Scientist: The target is a putative ester cyclase from Thermomonosporaceae.

Target sequence: MSTQTSVDVQEANKALARRWFREGWELGNIDIAEEIFDGDLMLRGRRVGPEGPKRSVLHRRTAFADMTVHIDLQVAEGDTVVTHFTTHARHVGDFCGVPPTGRVVTATGIVIWRIENGRVVEDRNTFDRWAVISQIDPVMTHARAG

Starting minibinder sequence: DDDDDDDDKEAAMKFAKDIFEFYLKQPEEAQRYAREIARNGKNDRLRRLARLMLIAIDQVEEQYLFADGGNDDDDEEILEILLEYFLLLLNN

Computed backbone of the complex, before any changes:
Amino acid sequence: MSTQTSVDVQEANKALARRWFREGWELGNIDIAEEIFDGDLMLRGRRVGPEGPKRSVLHRRTAFADMTVHIDLQVAEGDTVVTHFTTHARHVGDFCGVPPTGRVVTATGIVIWRIENGRVVEDRNTFDRWAVISQIDPVMTHARAG
Amino acid sequence: DDDDDDDDKEAAMKFAKDIFEFYLKQPEEAQRYAREIARNGKNDRLRRLARLMLIAIDQVEEQYLFADGGNDDDDEEILEILLEYFLLLLNN
Repeated sequence: MSTQTSVDVQEANKALARRWFREGWELGNIDIAEEIFDGDLMLRGRRVGPEGPKRSVLHRRTAFADMTVHIDLQVAEGDTVVTHFTTHARHVGDFCGVPPTGRVVTATGIVIWRIENGRVVEDRNTFDRWAVISQIDPVMTHARAG
Repeated sequence: DDDDDDDDKEAAMKFAKDIFEFYLKQPEEAQRYAREIARNGKNDRLRRLARLMLIAIDQVEEQYLFADGGNDDDDEEILEILLEYFLLLLNN
């Protein structure tokens, strides 16, 4: 089995991110996390392993259904990939104290991965929870200048 | 004044600390209580505060706790992280 000498490592790392968003987040095929994330995956200095990403997908699916992910931008340097994404999902369960509204929400996020030997070894991320809240409870976020 | 009051923020932080300490001991019960306040609290301010606490919990659970359930040696650190997130949300 040829290992990796015929593949641009940075492009392979970008493809790994796209595979997780498609299989894990969109399709719910969370067991693929065992192939994508290192057994000692670090999240903000804590060792979480592949169970971290699996639980994150399952947790989000308690409140949101029909999730789609569009990758807006990917940048790679060295062993690091940055992915900016936009997601759509339908609000079908409690989210932060807001009962299901049935609304389709749009929100963005950024994931920063360090990848070694084809597996994610470190994950840093942010997700725009304010965008979600403002779409399901517009009175709370009524816009004001300033 | 009409926007913020340092006493109001101090009271909000004290309330959040009590809820987060409850969360660290009984996470499901604390979240149920916070959800009740967020939905049925007696005034808009209380409902907003409960929602912000739940947002902070959601973020911490996603970023720090999902694979590390049951490790209570981190309670003081997690409490500080929760309060930091809540303060950032409160100032937003």

All structures and effects discussed here are computed predictions for the binding interface, not measurements.

What does Q63R do to the binder's predicted affinity for the target?

Colleague: It lowers it. The binder's Gln63, in helix 3, lies against the target's Arg44 and hydrogen-bonds to its Asn125, backbone included. Arginine loses those bonds and puts a positive charge beside Arg44, so lost bonding and repulsion probably both contribute. The starting design remains the parent sequence, on which the next variant is built.

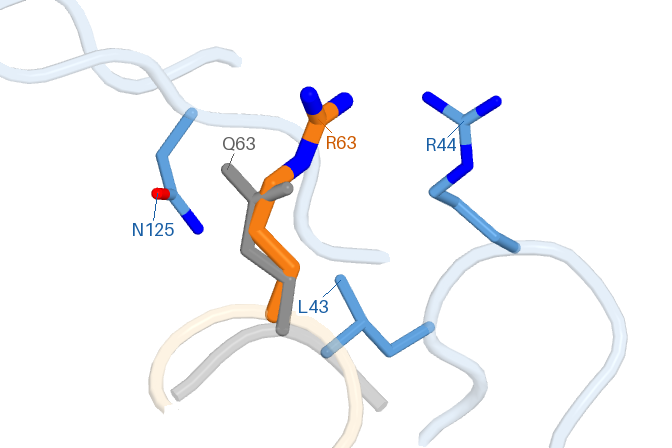
Q63R near the target's Leu43, Arg44 and Asn125, with the old side chain gray, the new one orange and target residues blue. Each close-up shows one of several predicted models, with close polar atoms joined by dashes; the text counts only contacts that most of the models share.

Scientist: Is the A67E variant expected to bind less or more avidly than the parent sequence?

Colleague: Less avidly. The binder's Ala67, in the loop after helix 3, touches the target's Val48, whereas glutamate finds no lasting partner. A charged group may suit that nonpolar neighbor poorly, though so small a contact is only a partial explanation. Alanine stays.

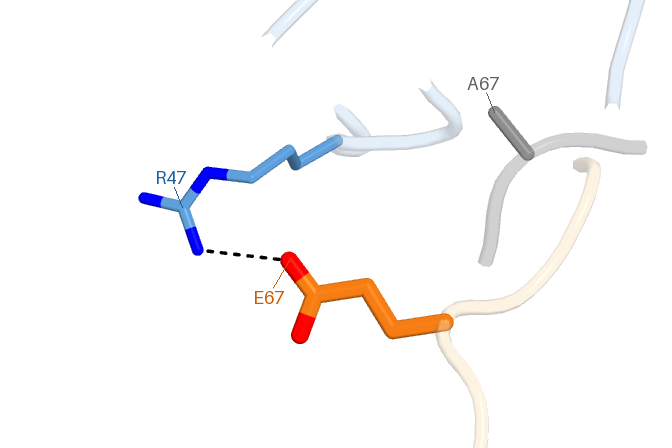
A67E with the target's Arg47, the old binder laid onto the new pose.

Scientist: In terms of predicted binding, is R51Y+Q63L an improvement or a regression?

Colleague: A regression, so neither replacement is kept. In binder helix 3, Arg51 forms a salt bridge with the target's Asp137 and rests against its Val98 and Met140. Tyrosine trades the bridge for a hydrogen bond, and Val98 for the target's Ile133. The binder's Leu63 touches the target's Leu43 but cannot hydrogen-bond to Asn125 as glutamine does. Either replacement could be responsible, although both variants that remove Gln63 fare worse.

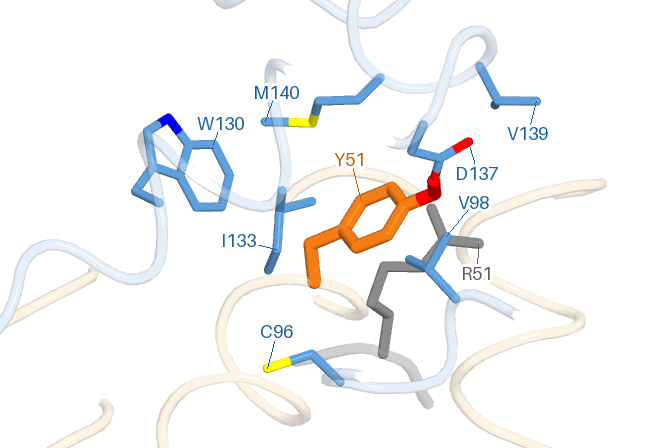
R51Y among target residues including Val98, Ile133, Asp137 and Met140.

Scientist: Does I55L leave the modelled binding unchanged?

Colleague: No, binding goes up. The binder's Ile55, in helix 3, contacts the target's Cys96 and Ile133. Leucine keeps both and also reaches Phe95 and Arg129. It is just as large but branches farther from the backbone, which probably fits this mostly hydrophobic patch better. I55L enters the parent sequence.

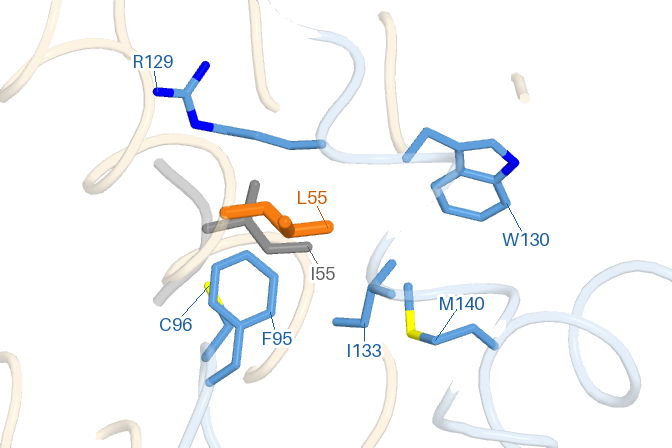
I55L with target residues including Phe95, Cys96, Arg129 and Ile133.

Scientist: Would the predictions prefer D68E+D74E over the parent sequence for engaging the target?

Colleague: No, neither binds better, so the parent stands. Both positions are in the binder's loop after helix 3. Residue 68 has no persistent target contact in either form, while residue 74 forms a salt bridge with the target's Arg46 as either acid. That pairing seems to tolerate a longer side chain.

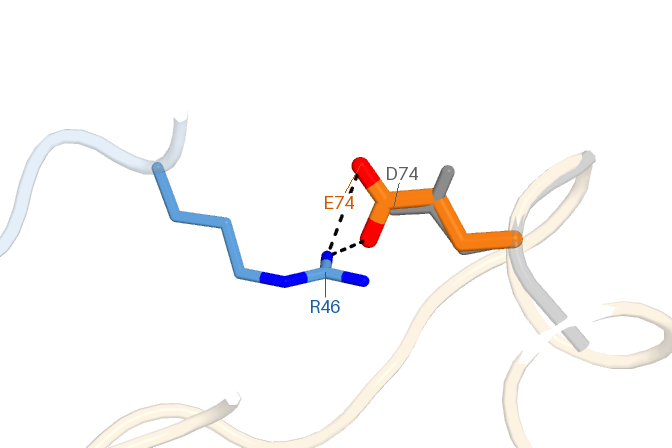
D74E beside the target's Arg46.

Scientist: What does D68L do to the computed affinity?

Colleague: Nothing meaningful. Unlike aspartate, leucine at this binder loop position leans on the target's Arg55, and the binder's Phe66 gains contact with the target's Val48 and Gly52. Extra contact evidently need not bring a predicted benefit, and Asp68 stays.

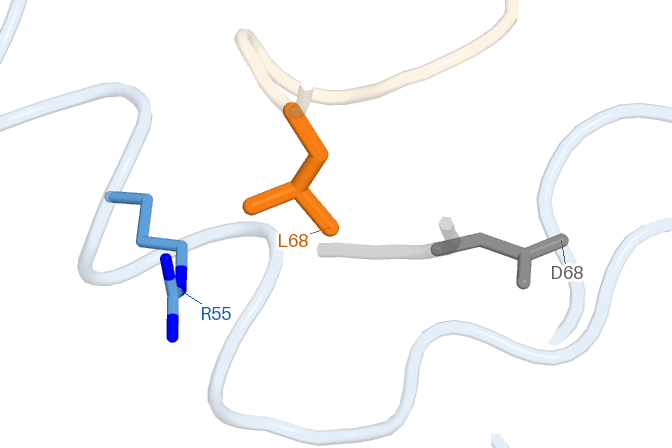
D68L beside the target's Arg55, the old binder laid onto the new pose.

Scientist: Should L52Y bind less or more avidly than the parent sequence?

Colleague: About equally, by the predictions. The binder's Leu52, in helix 3, touches the target's Met140. Tyrosine keeps that contact and adds the target's Trp130, while the binder's Glu62 slips away from the target's Arg129. There seems to be room for a ring but no net reward, so leucine remains.

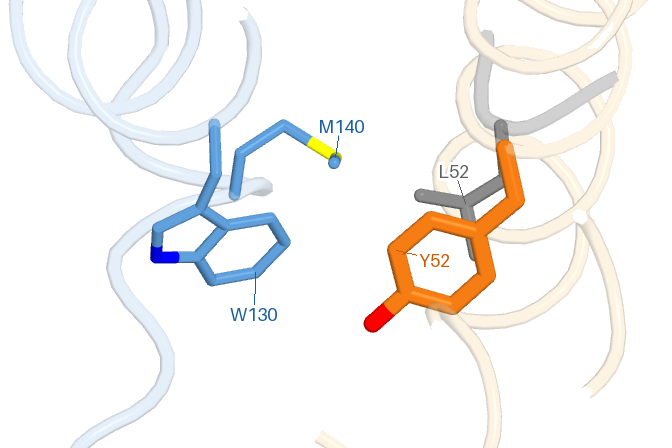
L52Y with the target's Trp130 and Met140.

Scientist: Is E62K an improvement or a regression in predicted binding?

Colleague: A large regression, and it is dropped. The binder's Glu62, in helix 3, forms a salt bridge with the target's Arg60 and lies against its Arg129. Lysine still touches Arg129 but loses the bridge. Placing a positive charge near these arginines probably turns attraction into repulsion.

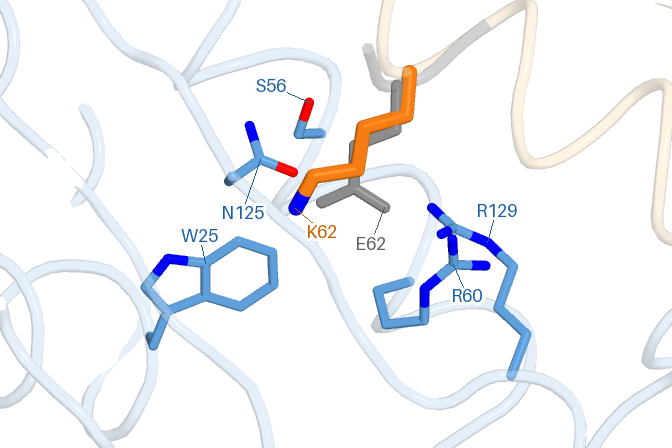
E62K with target residues including Ser56, Arg60 and Arg129.

Scientist: Does A67T+D68E leave the predicted binding unchanged?

Colleague: Yes, essentially, and the pair is not kept. In the current parent, the binder's Ala67 has no consistent hold on the target. Threonine reaches the target's Val48, while the binder's Glu68 again finds no partner. Since contact with Val48 returns without a gain, its loss may not be the whole story behind A67E.

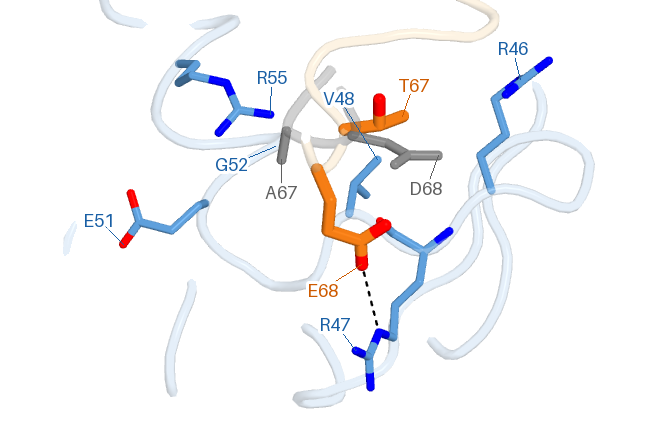
A67T+D68E near target residues including Arg46, Val48 and Arg55.

Scientist: Would R39Y be preferred over the parent sequence?

Colleague: Yes, it is predicted to bind better. The binder's Arg39, in helix 2, forms a salt bridge with Asp94 and touches Pro99, both in a target loop. Tyrosine hydrogen-bonds to Asp94 and lies against that residue, Gly97 and Pro99. The binder's Arg51 also gains a hydrogen bond to the backbone of the target's Gly97. A flat ring plausibly fits the loop better than a flexible charged chain. R39Y joins I55L in the parent sequence.

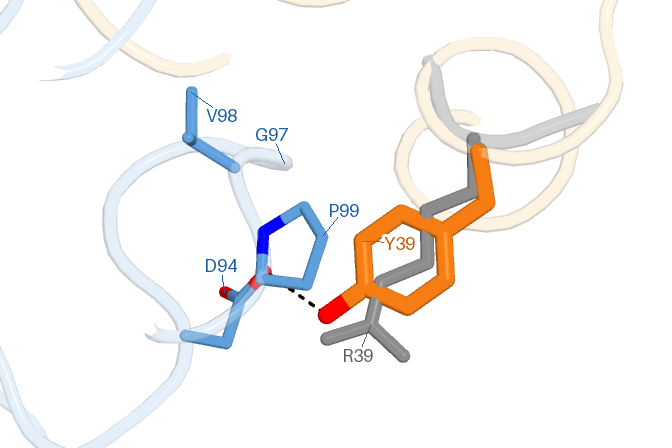
R39Y with the target's Asp94, Gly97, Val98 and Pro99.

Scientist: What does R51K+L52K do to the expected affinity?

Colleague: It holds steady, though the binder shifts its pose. In helix 3, Lys51 keeps the salt bridge to the target's Asp137, loses Gly97 and Val98, and meets Trp130 and Ile133. The binder's residue 52 moves from the target's Met140 to Trp130, and its Tyr39 swaps the hydrogen bond to the target's Asp94 for one to the Cys96 backbone. The new contacts may offset the lost ones. The parent is retained.

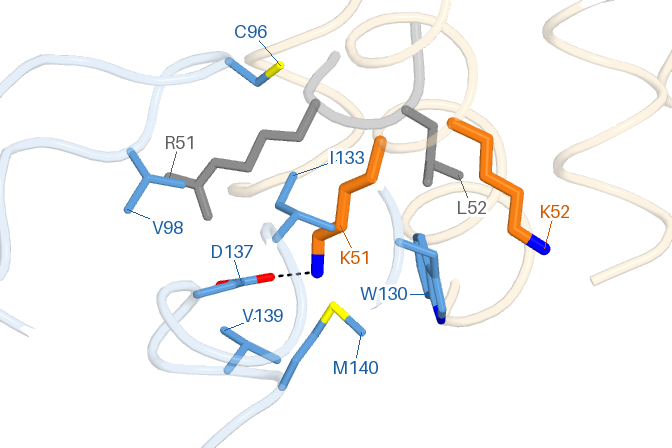
R51K+L52K with target residues including Trp130, Ile133, Asp137 and Met140.

Scientist: Does R32A bind less or more avidly in the predictions?

Colleague: Equally avidly. Position 32 is in binder helix 2, and neither arginine nor alanine there engages the target, which probably explains why losing the charge matters little. Arg32 stays.

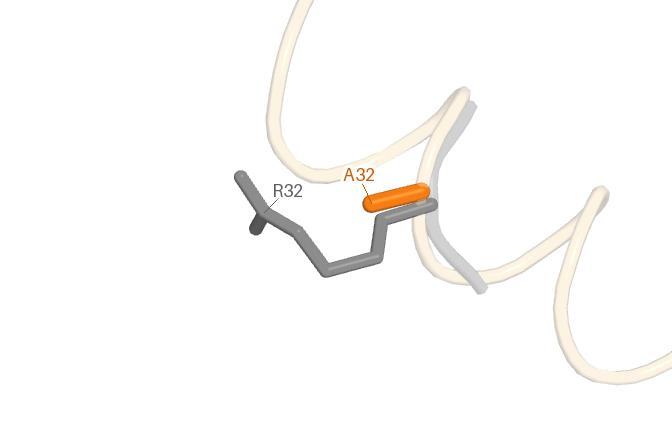
R32A, with no target residue close enough to be drawn.

Scientist: For modelled binding, is M53A an improvement or a regression?

Colleague: Neither; it performs on par and is not adopted. The binder's Met53 sits in helix 3 between residues that touch the target, yet makes no lasting contact itself, and nor does alanine. Neighbors along a helix point in different directions.

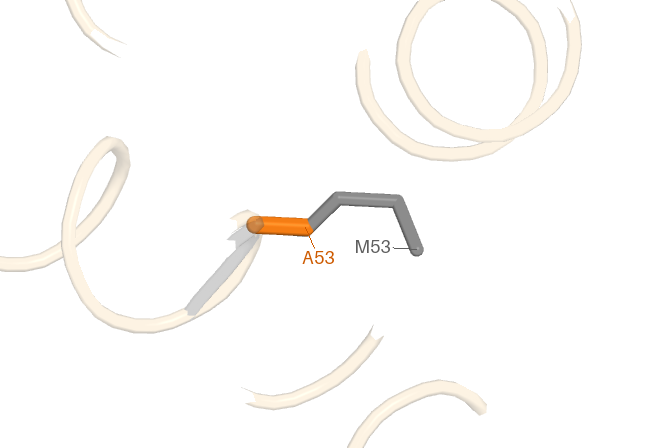
M53A, with no target residue near enough to be drawn.

Scientist: Does L55R leave the computed binding unchanged?

Colleague: No, binding falls sharply. In this parent, the binder's Leu55 nestles among the target's Phe95, Cys96, Arg129, Trp130 and Ile133. Arginine keeps only Cys96 and Ile133, and the binder's Arg51 loses its bond to the target's Gly97. New polar contacts elsewhere on helix 3 do not compensate. A charge is probably costly in this largely nonpolar patch, especially near Arg129. Leucine stays.

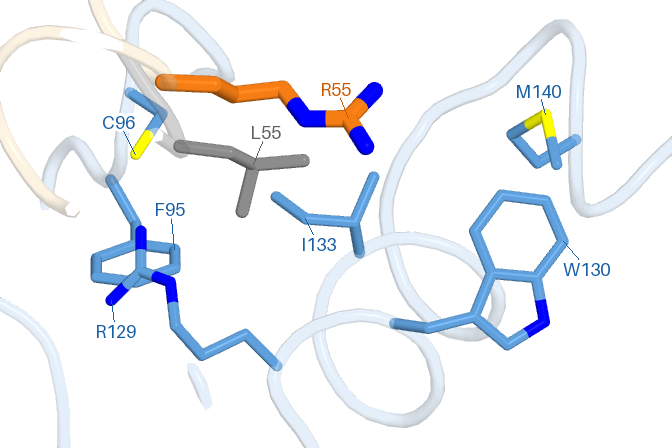
L55R with target residues including Phe95, Cys96, Arg129, Trp130 and Ile133.

Scientist: Would the predictions favor L65Y+A67M over the parent sequence?

Colleague: No, the two are level, so the parent stands. In the binder's loop, Leu65 only grazes the target's Leu43 and Val48, and tyrosine settles against Val48. The binder's Ala67 skims the target's Arg55, whereas methionine has no stable contact. The binder's Arg48 also comes near the like charge of the target's Arg144. Overall, the added bulk seems to buy nothing.

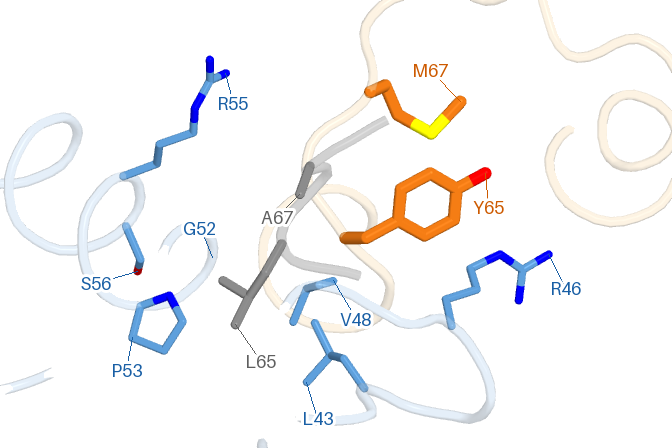
L65Y+A67M with target residues including Leu43, Val48 and Arg55.

Scientist: What does D72P do to the predicted affinity?

Colleague: Nothing of note. Neither aspartate nor proline at this binder loop position holds on to the target in this comparison. The binder's Arg35 gains a salt bridge with the target's Asp94, without evident benefit. The loop appears to tolerate a more rigid residue, but Asp72 is retained.

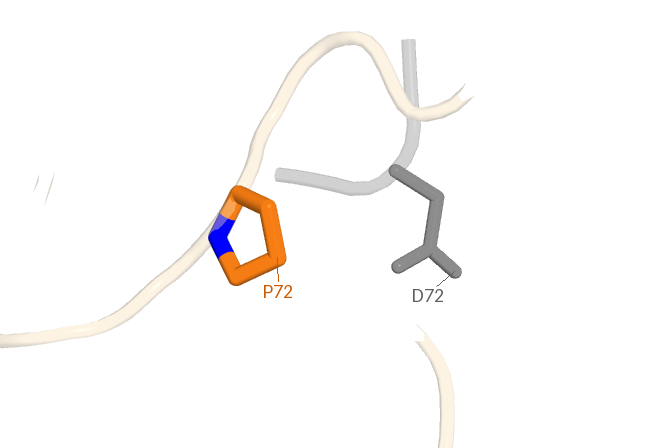
D72P, with the old binder laid onto the new pose and no target residue close enough to be drawn.

Scientist: Is R45E expected to bind less or more avidly than the parent sequence?

Colleague: Equally avidly, so it is left out. Position 45, in binder helix 3, has no regular target partner with either charge. Compared with E62K, this suggests that reversing a charge matters mainly where it engages the target.

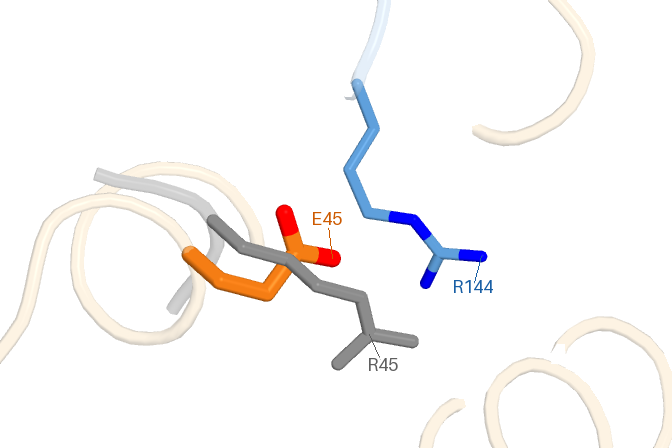
R45E with the target's Arg144.

Scientist: In predicted binding, is E62D+L65G an improvement or a regression?

Colleague: An improvement, and both replacements are carried forward. The binder's Glu62 hydrogen-bonds to the target's Ser56, bridges to Arg60 and touches Arg129. Aspartate gives up Ser56 but forms salt bridges with both arginines, and its backbone hydrogen-bonds to the target's Asn125. The binder's residue 65 still only brushes the target's Leu43 and Val48, while the binder's Phe66 gains contact with the target's Arg55 and His59, and its Ile78 with the target's Arg46. The shorter acid may sit better between the arginines, and glycine may let the loop settle, but neither is tested alone.

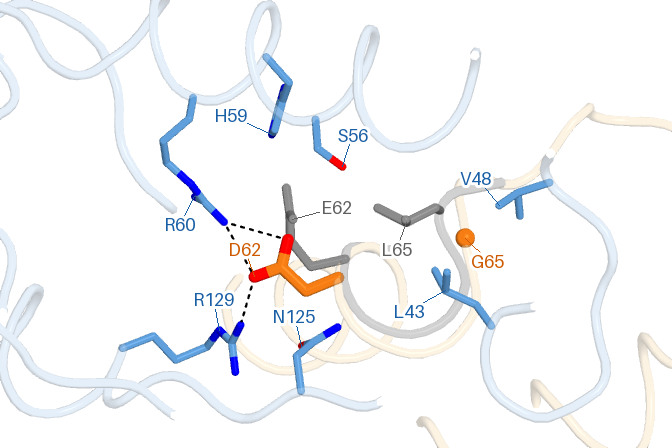
E62D+L65G with target residues including Leu43, Val48, Arg60, Asn125 and Arg129.

Scientist: Does G70I leave the modelled binding unchanged?

Colleague: Yes. Gly70, in the binder's loop, makes no sustained target contact, and isoleucine rests against the target's Arg46. As with D68L, a hydrophobic side chain against a target arginine brings no clear gain, so glycine stays.

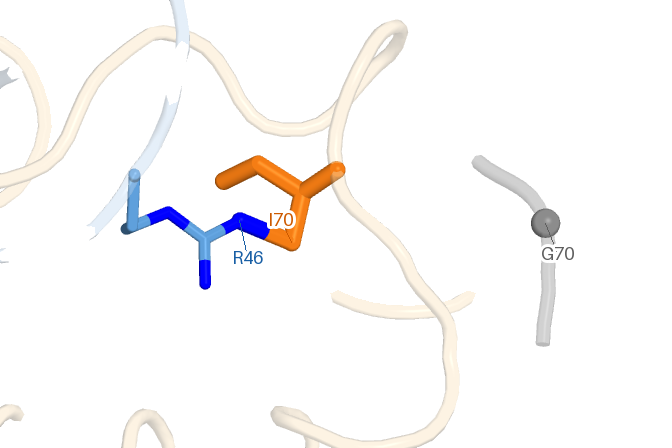
G70I beside the target's Arg46, the old binder laid onto the new pose.

Scientist: Which design is best overall?

Colleague: The one carrying R39Y+I55L+E62D+L65G. It is predicted to bind far better than the starting design, and its interface is modelled with confidence.

Final sequence: DDDDDDDDKEAAMKFAKDIFEFYLKQPEEAQRYAREIAYNGKNDRLRRLARLMLLAIDQVEDQYGFADGGNDDDDEEILEILLEYFLLLLNN

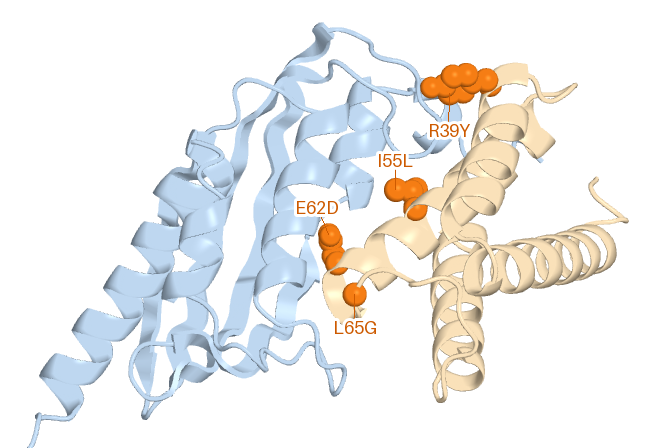
The whole final complex, with the target pale blue, the binder pale orange and the side chains that differ from the start as orange spheres.

Scientist: What does this target want from a binder?

Colleague: The predictions favor a helix that presents hydrophobic and acidic side chains to neighboring patches. At binder position 55 they prefer leucine, set among the target's Phe95, Cys96, Trp130 and Ile133. At 62 they favor an acid facing the target's Arg60 and Arg129, with aspartate doing best when accompanied by Gly65. The binder's Asp58 pairs with the same arginines, though it is never varied.

Around that center, they favor tyrosine at binder position 39 against the target's loop from Asp94 to Pro99, and glutamine at 63 to hydrogen-bond with the target's Asn125. A positive residue at binder position 51 and an acid at 74 retain salt bridges to the target's Asp137 and Arg46 respectively, although their individual worth is not isolated.

The predictions argue most strongly against positive charge at binder positions 55 and 62, and also against arginine at 63 and glutamate at 67. Extra bulk at 52, 68 or 70 adds contact without predicted gain, and the replacements at 32, 45, 53 and 72 make little difference.